# Side-chain changes in a minibinder for an EthD domain-containing protein

How can a small helical protein cover an oily patch while accommodating the charges around it? This site on an EthD domain-containing protein from Colletotrichum poses that problem: tryptophan, valine, methionine and proline lie close to glutamates, an arginine and a stretch of loop backbone.

Target sequence: MTQQKPVASRTALALTGPAPERGRYLRITMYIRKLPGITDEYFHAYWANNHREAALANSTFAAKIRRYSQYHITPELREQAARLGGTVLDFDGAAEFWVESLEDWEAIWGDPEFVRILSADMANFVLEPLHVTLGYDYLVVGKDWEAAPAA

Starting binder, 78 residues: GKKMSPLEIFLKHVDDLYEITKAEPNNKSVPKVFMRLFFVAFFSADREKFRKAAEEHYNSVESPKLKAALKKIIEDAS

The predicted pose of the binder on its target:
Amino acid sequence: MTQQKPVASRTALALTGPAPERGRYLRITMYIRKLPGITDEYFHAYWANNHREAALANSTFAAKIRRYSQYHITPELREQAARLGGTVLDFDGAAEFWVESLEDWEAIWGDPEFVRILSADMANFVLEPLHVTLGYDYLVVGKDWEAAPAA
Amino acid sequence: GKKMSPLEIFLKHVDDLYEITKAEPNNKSVPKVFMRLFFVAFFSADREKFRKAAEEHYNSVESPKLKAALKKIIEDAS
């Protein structure tokens, strides 16, 4: 009868390299899926146009957002990712936002006008639930981006 | 499904909540209800969690208009 041996404790490795520099802005990522009853083409076009414009029209959003990008995941790219052999996340995109602080993010979603308009608009093309992450960027390679000015 | 999802319930009542915002512009509880119910509806899709969030607000707010709106939301989520 063979017993499995426990995994041995490992000695902590010494840290190397210079101290990292955390990015200035809080990054919020919202992963989204399209509604089943619309095409992928329509989902991506609606998001990139109609929904983008609805968000940009709100003064609280415009005042607080330092960077906003949309990460579009197409069926073709999802299939290519699956051919790499790993587990592929089942999302159609990610809306990414950078703000000065969690308080600024909460100010956007505490604006009832923003919430009313955007929640109704998201229901036109997004399948609930959304998945959210909060974090900071540590830039390792490349140039930092230029923040949008406060309005 | 035969019952409304949290999102369907939220959207059914969102205009009523918005009108309360306009009627009670100094009531800080109204934006908090908006934000909490929106996030639970969109980020969890869990009817029980949504109902409990609405009940917590119902028990803590003082505005009769806001309480009445929350009571209707709780009834739909029950």
């Amino acid at each position: 009868m063979t017993q499995q041996k426990p995994v041995a404790s490992r000695t902590a490795l010494a840290l190397t390299g210079p101290a990292p520099e955390r990015g200035r802005y809080l990054r919020i990522t919202m992963y989204i899926r399209k509604l089943p009853g619309i095409t992928d083409e329509y989902f991506h076009a609606y998001w990139a146009n109609n929904h983008r414009e609805a968000a940009l029209a709100n003064s609280t959003f415009a005042a607080k957002i330092r960077r906003y990008s949309q990460y579009h995941i197409t069926p073709e790219l999802r299939e290519q990712a699956a051919r790499l052999g790993g587990t592929v996340l089942d999302f159609d995109g990610a809306a990414e936002f950078w703000v000065e602080s969690l308080e600024d993010w909460e100010a956007i979603w505490g604006d009832p006008e923003f919430v009313r308009i955007l929640s109704a608009d998201m229901a036109n093309f997004v399948l609930e639930p959304l998945h959210v992450t909060l974090g900071y960027d540590y830039l390792v390679v490349g140039k930092d981006w230029e923040a949008a000015p406060a309005a | 499904g035969k019952k409304m999802s949290p999102l369907e319930i939220f959207l059914k009542h969102v205009d009523d909540l918005y009108e309360i915002t306009k009627a009670e512009p100094n009531n800080k509880s109204v934006p908090k209800v908006f934000m909490r119910l929106f996030f639970v509806a969109f980020f969890s899709a869990d009817r029980e969690k949504f109902r409990k969030a609405a009940e917590e607000h119902y028990n803590s707010v003082e505005s009769p208009k806001l309480k009445a709106a929350l009571k209707k939301i709780i009834e739909d989520a029950s």

All structures and binding outcomes here are computed predictions, with no affinity measurements behind them.

The binder meets the target mainly through helices 1 and 2, which face the target's helical residues between E106 and A123 and the loop that follows. Each variant is compared with the parent sequence, meaning the best design up to that point.

## F to R at position 38

Binder F38, in helix 2, rests against target W109, V115, S119 and M122. Is changing it to R positive, negative or null for predicted affinity?

Negative, most likely, and by a wide margin. No reliable bound arrangement emerges. The change probably forces a charge into a largely nonpolar patch that the aromatic ring suits. The parent sequence stays.

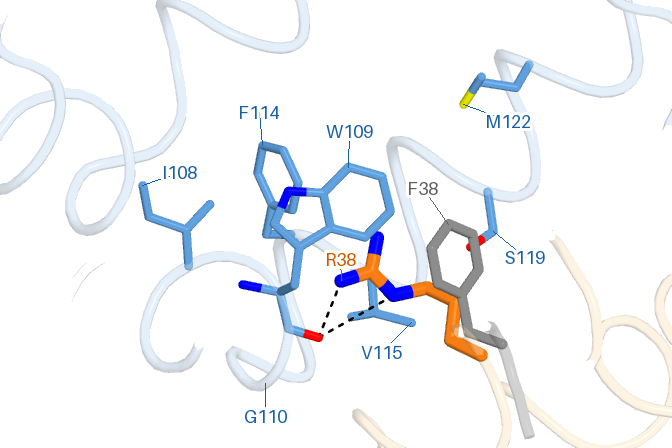
F to R at position 38, with the old side chain gray, the new one orange, and target residues including W109, V115 and M122 blue. Dashes in these pictures mark polar contacts in a single prediction; some don't hold up in repeat predictions, and the text doesn't count them.

## F to W at position 34 and F to V at position 43

In binder helix 2, F34 touches target P112 and V115, while F43 touches target M30, L130 and V132. What consequence do W at 34 and V at 43 have for binding?

Predicted binding becomes much weaker, and neither change is kept. The binder cannot be placed with confidence. The larger ring may crowd one end of the helix, or valine may leave a gap at the other; this variant cannot separate the two.

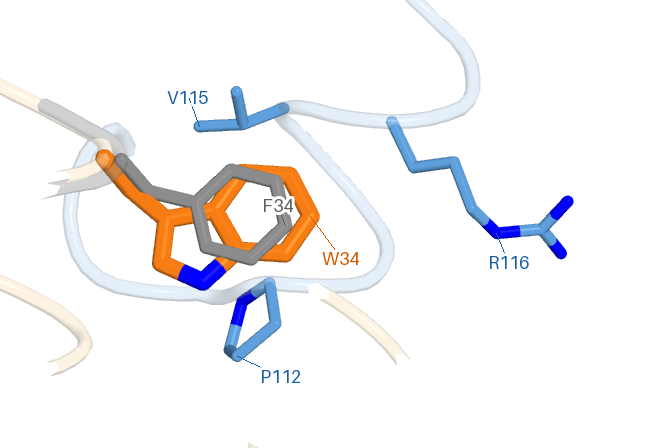
F to W at position 34, beside target P112, V115 and R116.

## V to G at position 14 and F to A at position 38

Binder V14, in helix 1, lies against target R116, and binder F38 covers the patch around target W109. Do G at 14 and A at 38 strengthen binding?

No, modelled binding gets far weaker, so both are dropped. The complex has no dependable geometry. Both changes remove nonpolar surface, and glycine also tends to destabilize helices, so either could be responsible.

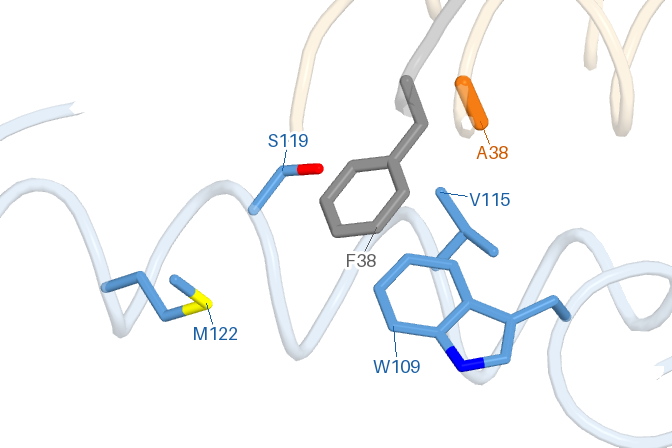
F to A at position 38, with target W109, V115, S119 and M122.

## L to R at position 7

Binder L7, early in helix 1, leans on E128 in the target's loop. How would binding shift if the binder took on R here?

It would probably strengthen, according to the prediction. R7 still lies against E128, but adds a salt bridge to it and a hydrogen bond to the backbone of target V126. Arginine seems to serve two polar partners that leucine cannot. This variant becomes the parent sequence.

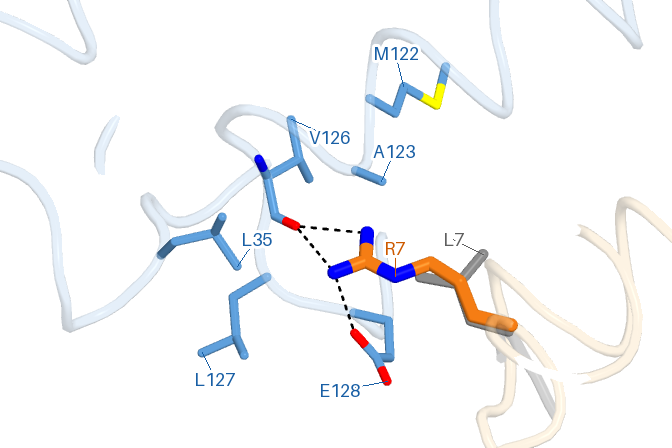
L to R at position 7, near target A123, V126 and E128.

## R to F at position 7

Binder R7 now engages target E128 and the V126 backbone. Is changing it to F positive, negative or null for predicted affinity?

Strongly negative, most likely. F7 touches target A123 and E128 but makes neither polar bond. Elsewhere, binder S5 gains a hydrogen bond to E128, and binder L11 loses contact with target A120. Nonpolar bulk apparently cannot replace arginine's bonds, and R7 stays.

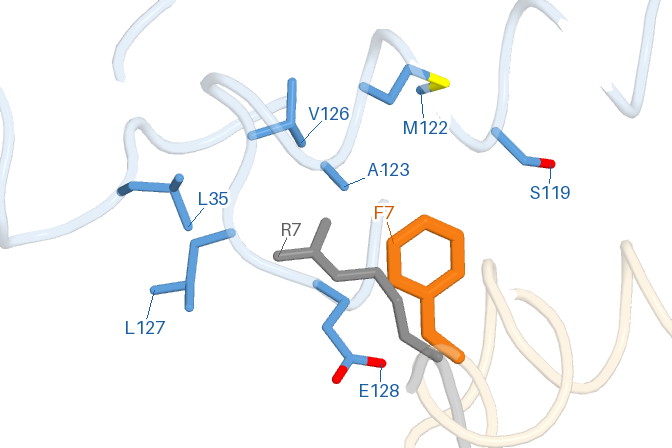
R to F at position 7, among target A123, V126 and E128.

## D to Q at position 15 and Y to Q at position 18

In binder helix 1, D15 forms a salt bridge with target R116, and Y18 spans target P112, E113 and R116. What consequence does Q at both positions have for binding?

Computed binding becomes far weaker, and the parent sequence stands. No trustworthy complex results. Glutamine offers neither a negative charge nor a flat ring, so the hold on R116 may suffer through either change.

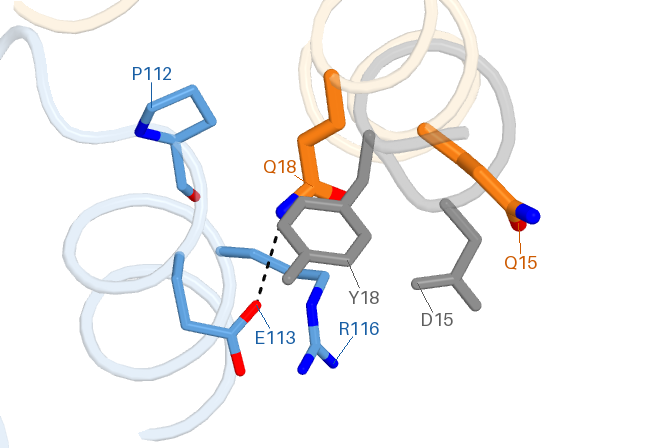
D to Q at position 15 and Y to Q at position 18, facing target P112, E113 and R116.

## Y to F at position 18 and F to V at position 43

Binder Y18 meets target P112, E113 and R116. In this parent sequence, binder F43 meets target M30, L130, H131 and V132. Do F at 18 and V at 43 strengthen binding?

No, predicted binding gets weaker, and neither is retained. F18 keeps tyrosine's partners, whereas V43 loses M30 and H131. Binder P31 newly reaches target G110, and binder F39 reaches target M30. The lost contacts suggest that valine is too small, but the missing tyrosine hydroxyl could also matter.

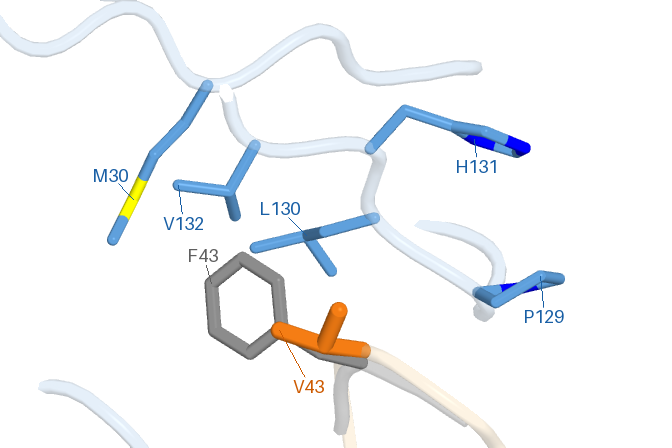
F to V at position 43, alongside target M30, L130, H131 and V132.

## Y to I at position 18

The ring of binder Y18 lies across target P112, E113 and R116. How would binding shift with I in its place?

It would likely weaken sharply in the model, so Y18 stays. I18 retains P112 and R116 but no longer reaches E113. A short, branched side chain probably covers this helical surface less well than a broad ring.

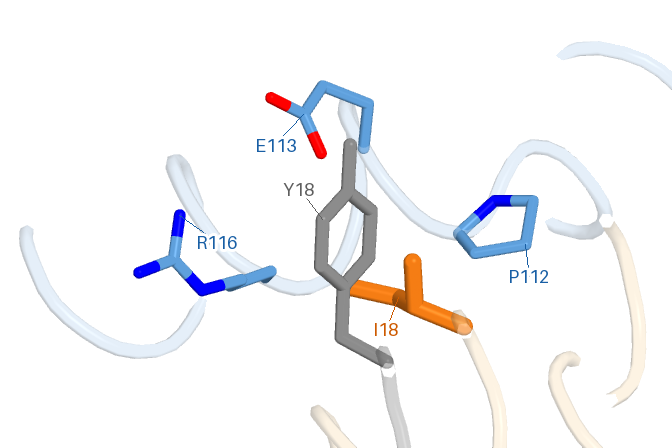
Y to I at position 18, opposite target P112, E113 and R116.

## F to M at position 34

Binder F34 sits against target P112 and V115. Is changing it to M positive, negative or null for predicted affinity?

Positive, most likely, and M34 joins R7 in the parent sequence. M34 keeps P112 but loses V115 in this model. Binder P31 gains contact with target P112, while binder F43 loses target H131. A slimmer, flexible side chain may let helix 2 settle around the proline, though the contacts alone do not clearly explain the gain.

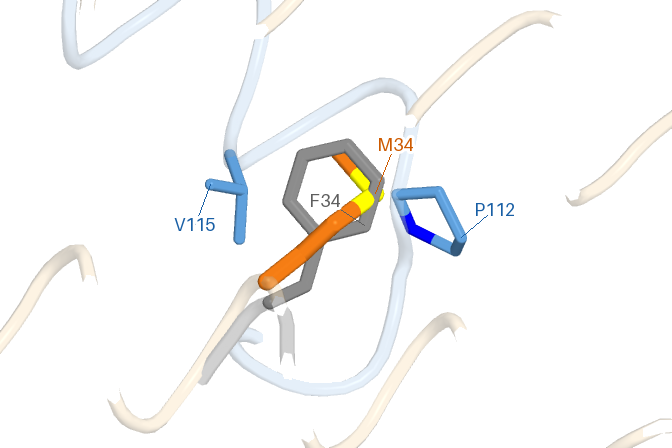
F to M at position 34, next to target P112 and V115.

## T to R at position 21

Binder T21, late in helix 1, touches target P112. What consequence does R here have for binding?

Binding is predicted to become much weaker, so T21 remains. The binder's placement is too uncertain to show why. A long, charged side chain may be poorly accommodated where both binder helices gather around P112.

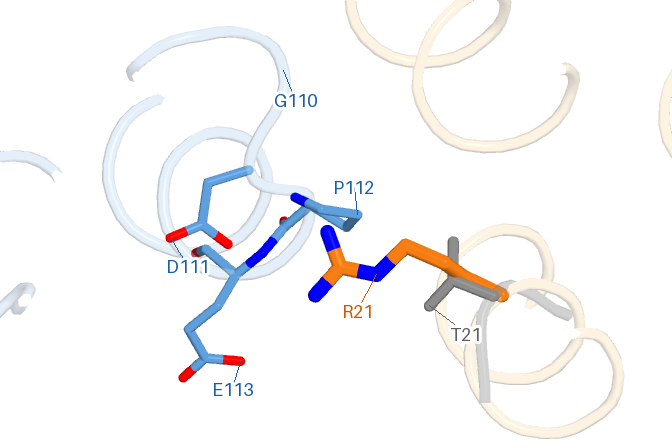
T to R at position 21, overlaid on the parent's pose near target D111, P112 and E113.

## R to K at position 7 and S to R at position 44

Binder R7 touches target A123 and bonds to target E128 and the V126 backbone. Binder S44, in helix 2, only grazes target P129. Do K at 7 and R at 44 strengthen binding?

No, expected binding gets far weaker, and both are discarded. No convincing docked structure appears. Lysine keeps the charge but may be unable to reach both polar partners, or R44 may crowd the target's loop. Neither effect is isolated.

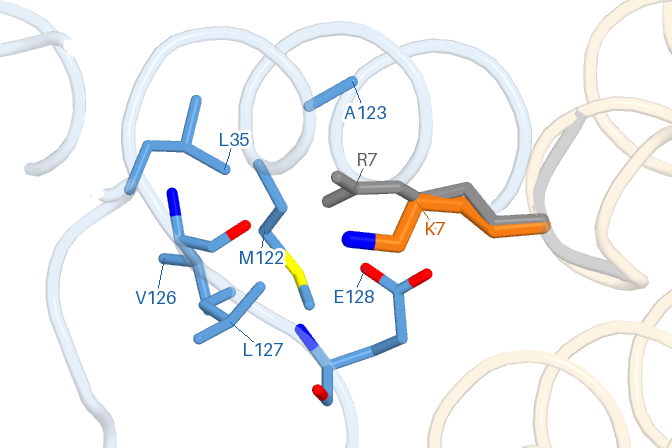
R to K at position 7, superimposed on the parent's pose beside target A123, V126 and E128.

## R to M at position 7

Binder R7 links helix 1 to target A123, V126 and E128. How would binding shift with M as the only change?

The prediction is that it would weaken greatly, leaving the parent sequence as it is. The bound orientation is unresolved. Methionine is long and flexible, but its side chain has no charge and donates no hydrogen bond, which suggests that arginine's polar tip is what counts.

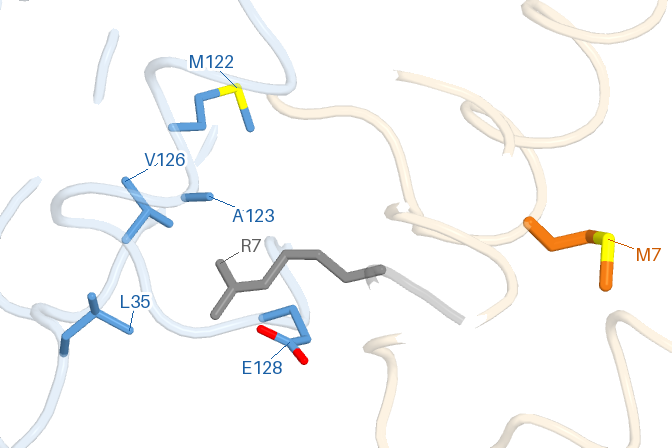
R to M at position 7, laid over the parent's pose with target A123, V126 and E128.

## R to K at position 36 and F to M at position 42

In binder helix 2, R36 has no persistent target partner. Binder F42 touches target S119, M122 and L130, and its backbone hydrogen-bonds to that of L130. Are K at 36 and M at 42 together positive, negative or null for predicted affinity?

Positive, most likely, and both enter the parent sequence. M42 keeps L130 and the backbone bond while trading S119 and M122 for target E128. Binder M35 gains target E106, and binder F43 loses target V132. K36 also lacks a lasting contact, so a better fit of M42 along the loop is plausible, but an indirect contribution from K36 cannot be excluded.

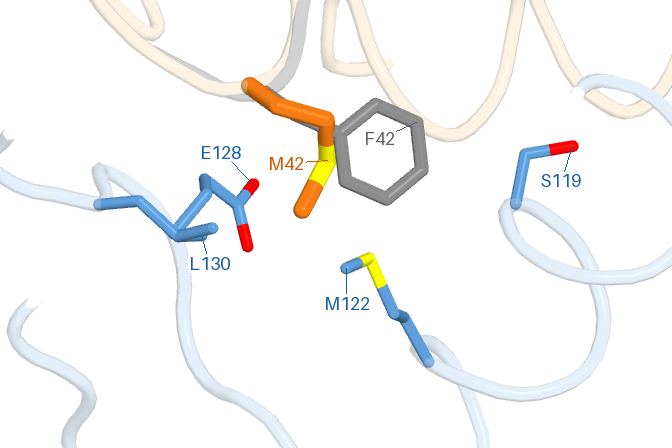
F to M at position 42, with target S119, M122, E128 and L130.

## R to M at position 7 and F to I at position 39

Binder R7 contacts target A123, V126 and E128, while binder F39, in helix 2, rests on target W109. What consequence do M at 7 and I at 39 have for binding?

Modelled binding becomes weaker, and neither is carried forward. M7 touches only E128, without the polar bonds, and I39 just brushes W109. Binder M42 leaves target E128 and gains W109 and M122; binder F43 regains target V132, and binder M35 loses target E106. The decline fits the earlier result for M7, although reduced cover of W109 may contribute. Why it is smaller this time is unclear.

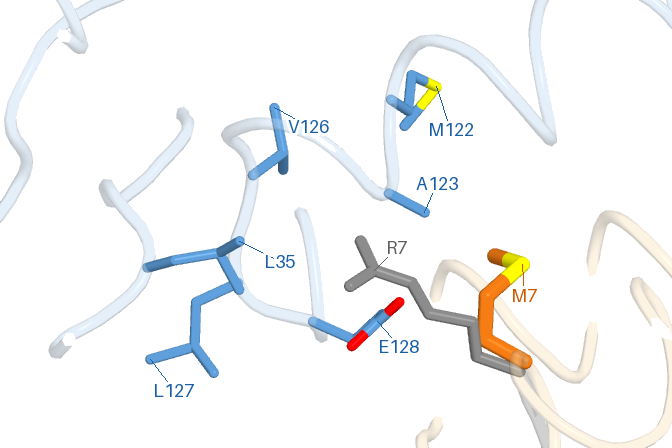
R to M at position 7, close to target A123, V126 and E128.

## R to G at position 7 and F to Y at position 43

Binder R7 bonds to target V126 and E128, and binder F43 lies against target M30 and L130. Do G at 7 and Y at 43 strengthen binding?

No, computed binding gets much weaker, so the parent sequence holds. The model finds no secure placement. Glycine removes the side chain that bonds to the loop, and tyrosine brings a hydroxyl near nonpolar residues. Either or both could be costly.

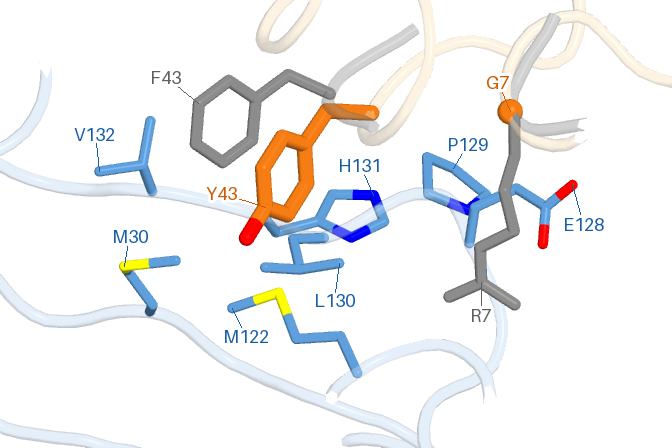
R to G at position 7 and F to Y at position 43, overlaid on the parent's pose with target M30, E128 and L130.

## T to F at position 21

Binder T21 sits beside target P112. How would binding shift if the binder took on F here?

Predicted binding would probably not shift, and T21 is retained. F21 touches the same proline, while binder F43 gains target V132 and binder R7 loses target A123. The ring finds no new partner. Its tolerance suggests that size alone does not explain the result with arginine here.

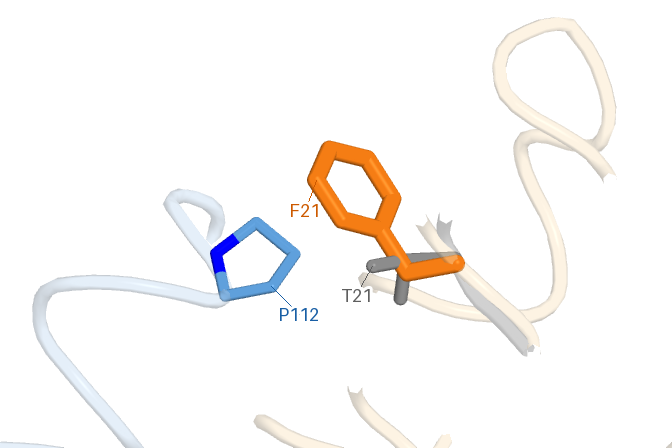
T to F at position 21, against target P112.

## What this target wants from a binder

The best design overall carries L to R at position 7, F to M at position 34, R to K at position 36 and F to M at position 42. It is predicted to bind far better than the start, with a confidently modelled interface.

Final sequence: GKKMSPREIFLKHVDDLYEITKAEPNNKSVPKVMMKLFFVAMFSADREKFRKAAEEHYNSVESPKLKAALKKIIEDAS

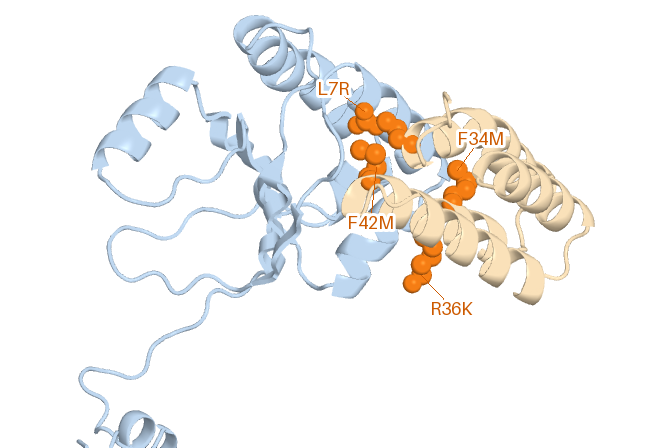
The whole final complex, with the target pale blue, the binder pale orange and side chains that differ from the start as orange spheres.

On binder helix 1, the predictions favor arginine at position 7, which pairs with target E128 and hydrogen-bonds to the V126 backbone. They also favor Y18 across target P112, E113 and R116. Binder V14 and D15 hold that same R116, though they are changed only in combinations. Binder F10 and L11 cover target V115, S119 and A120, and are never varied.

On helix 2, the predictions favor nonpolar side chains: aromatic F38 over target W109, V115 and M122, flanked by binder M35 and F39, and flexible M34 by target P112 and, in the final model, V115. Binder M42 and F43 meet the target around L130, although the evidence for both comes from paired changes.

The predictions argue against arginine at binder positions 21 and 38, isoleucine at 18, and nonpolar side chains at 7. Overall, they favor covering the target's oily center with hydrophobic side chains and placing charges where they can form a well-fitted salt bridge.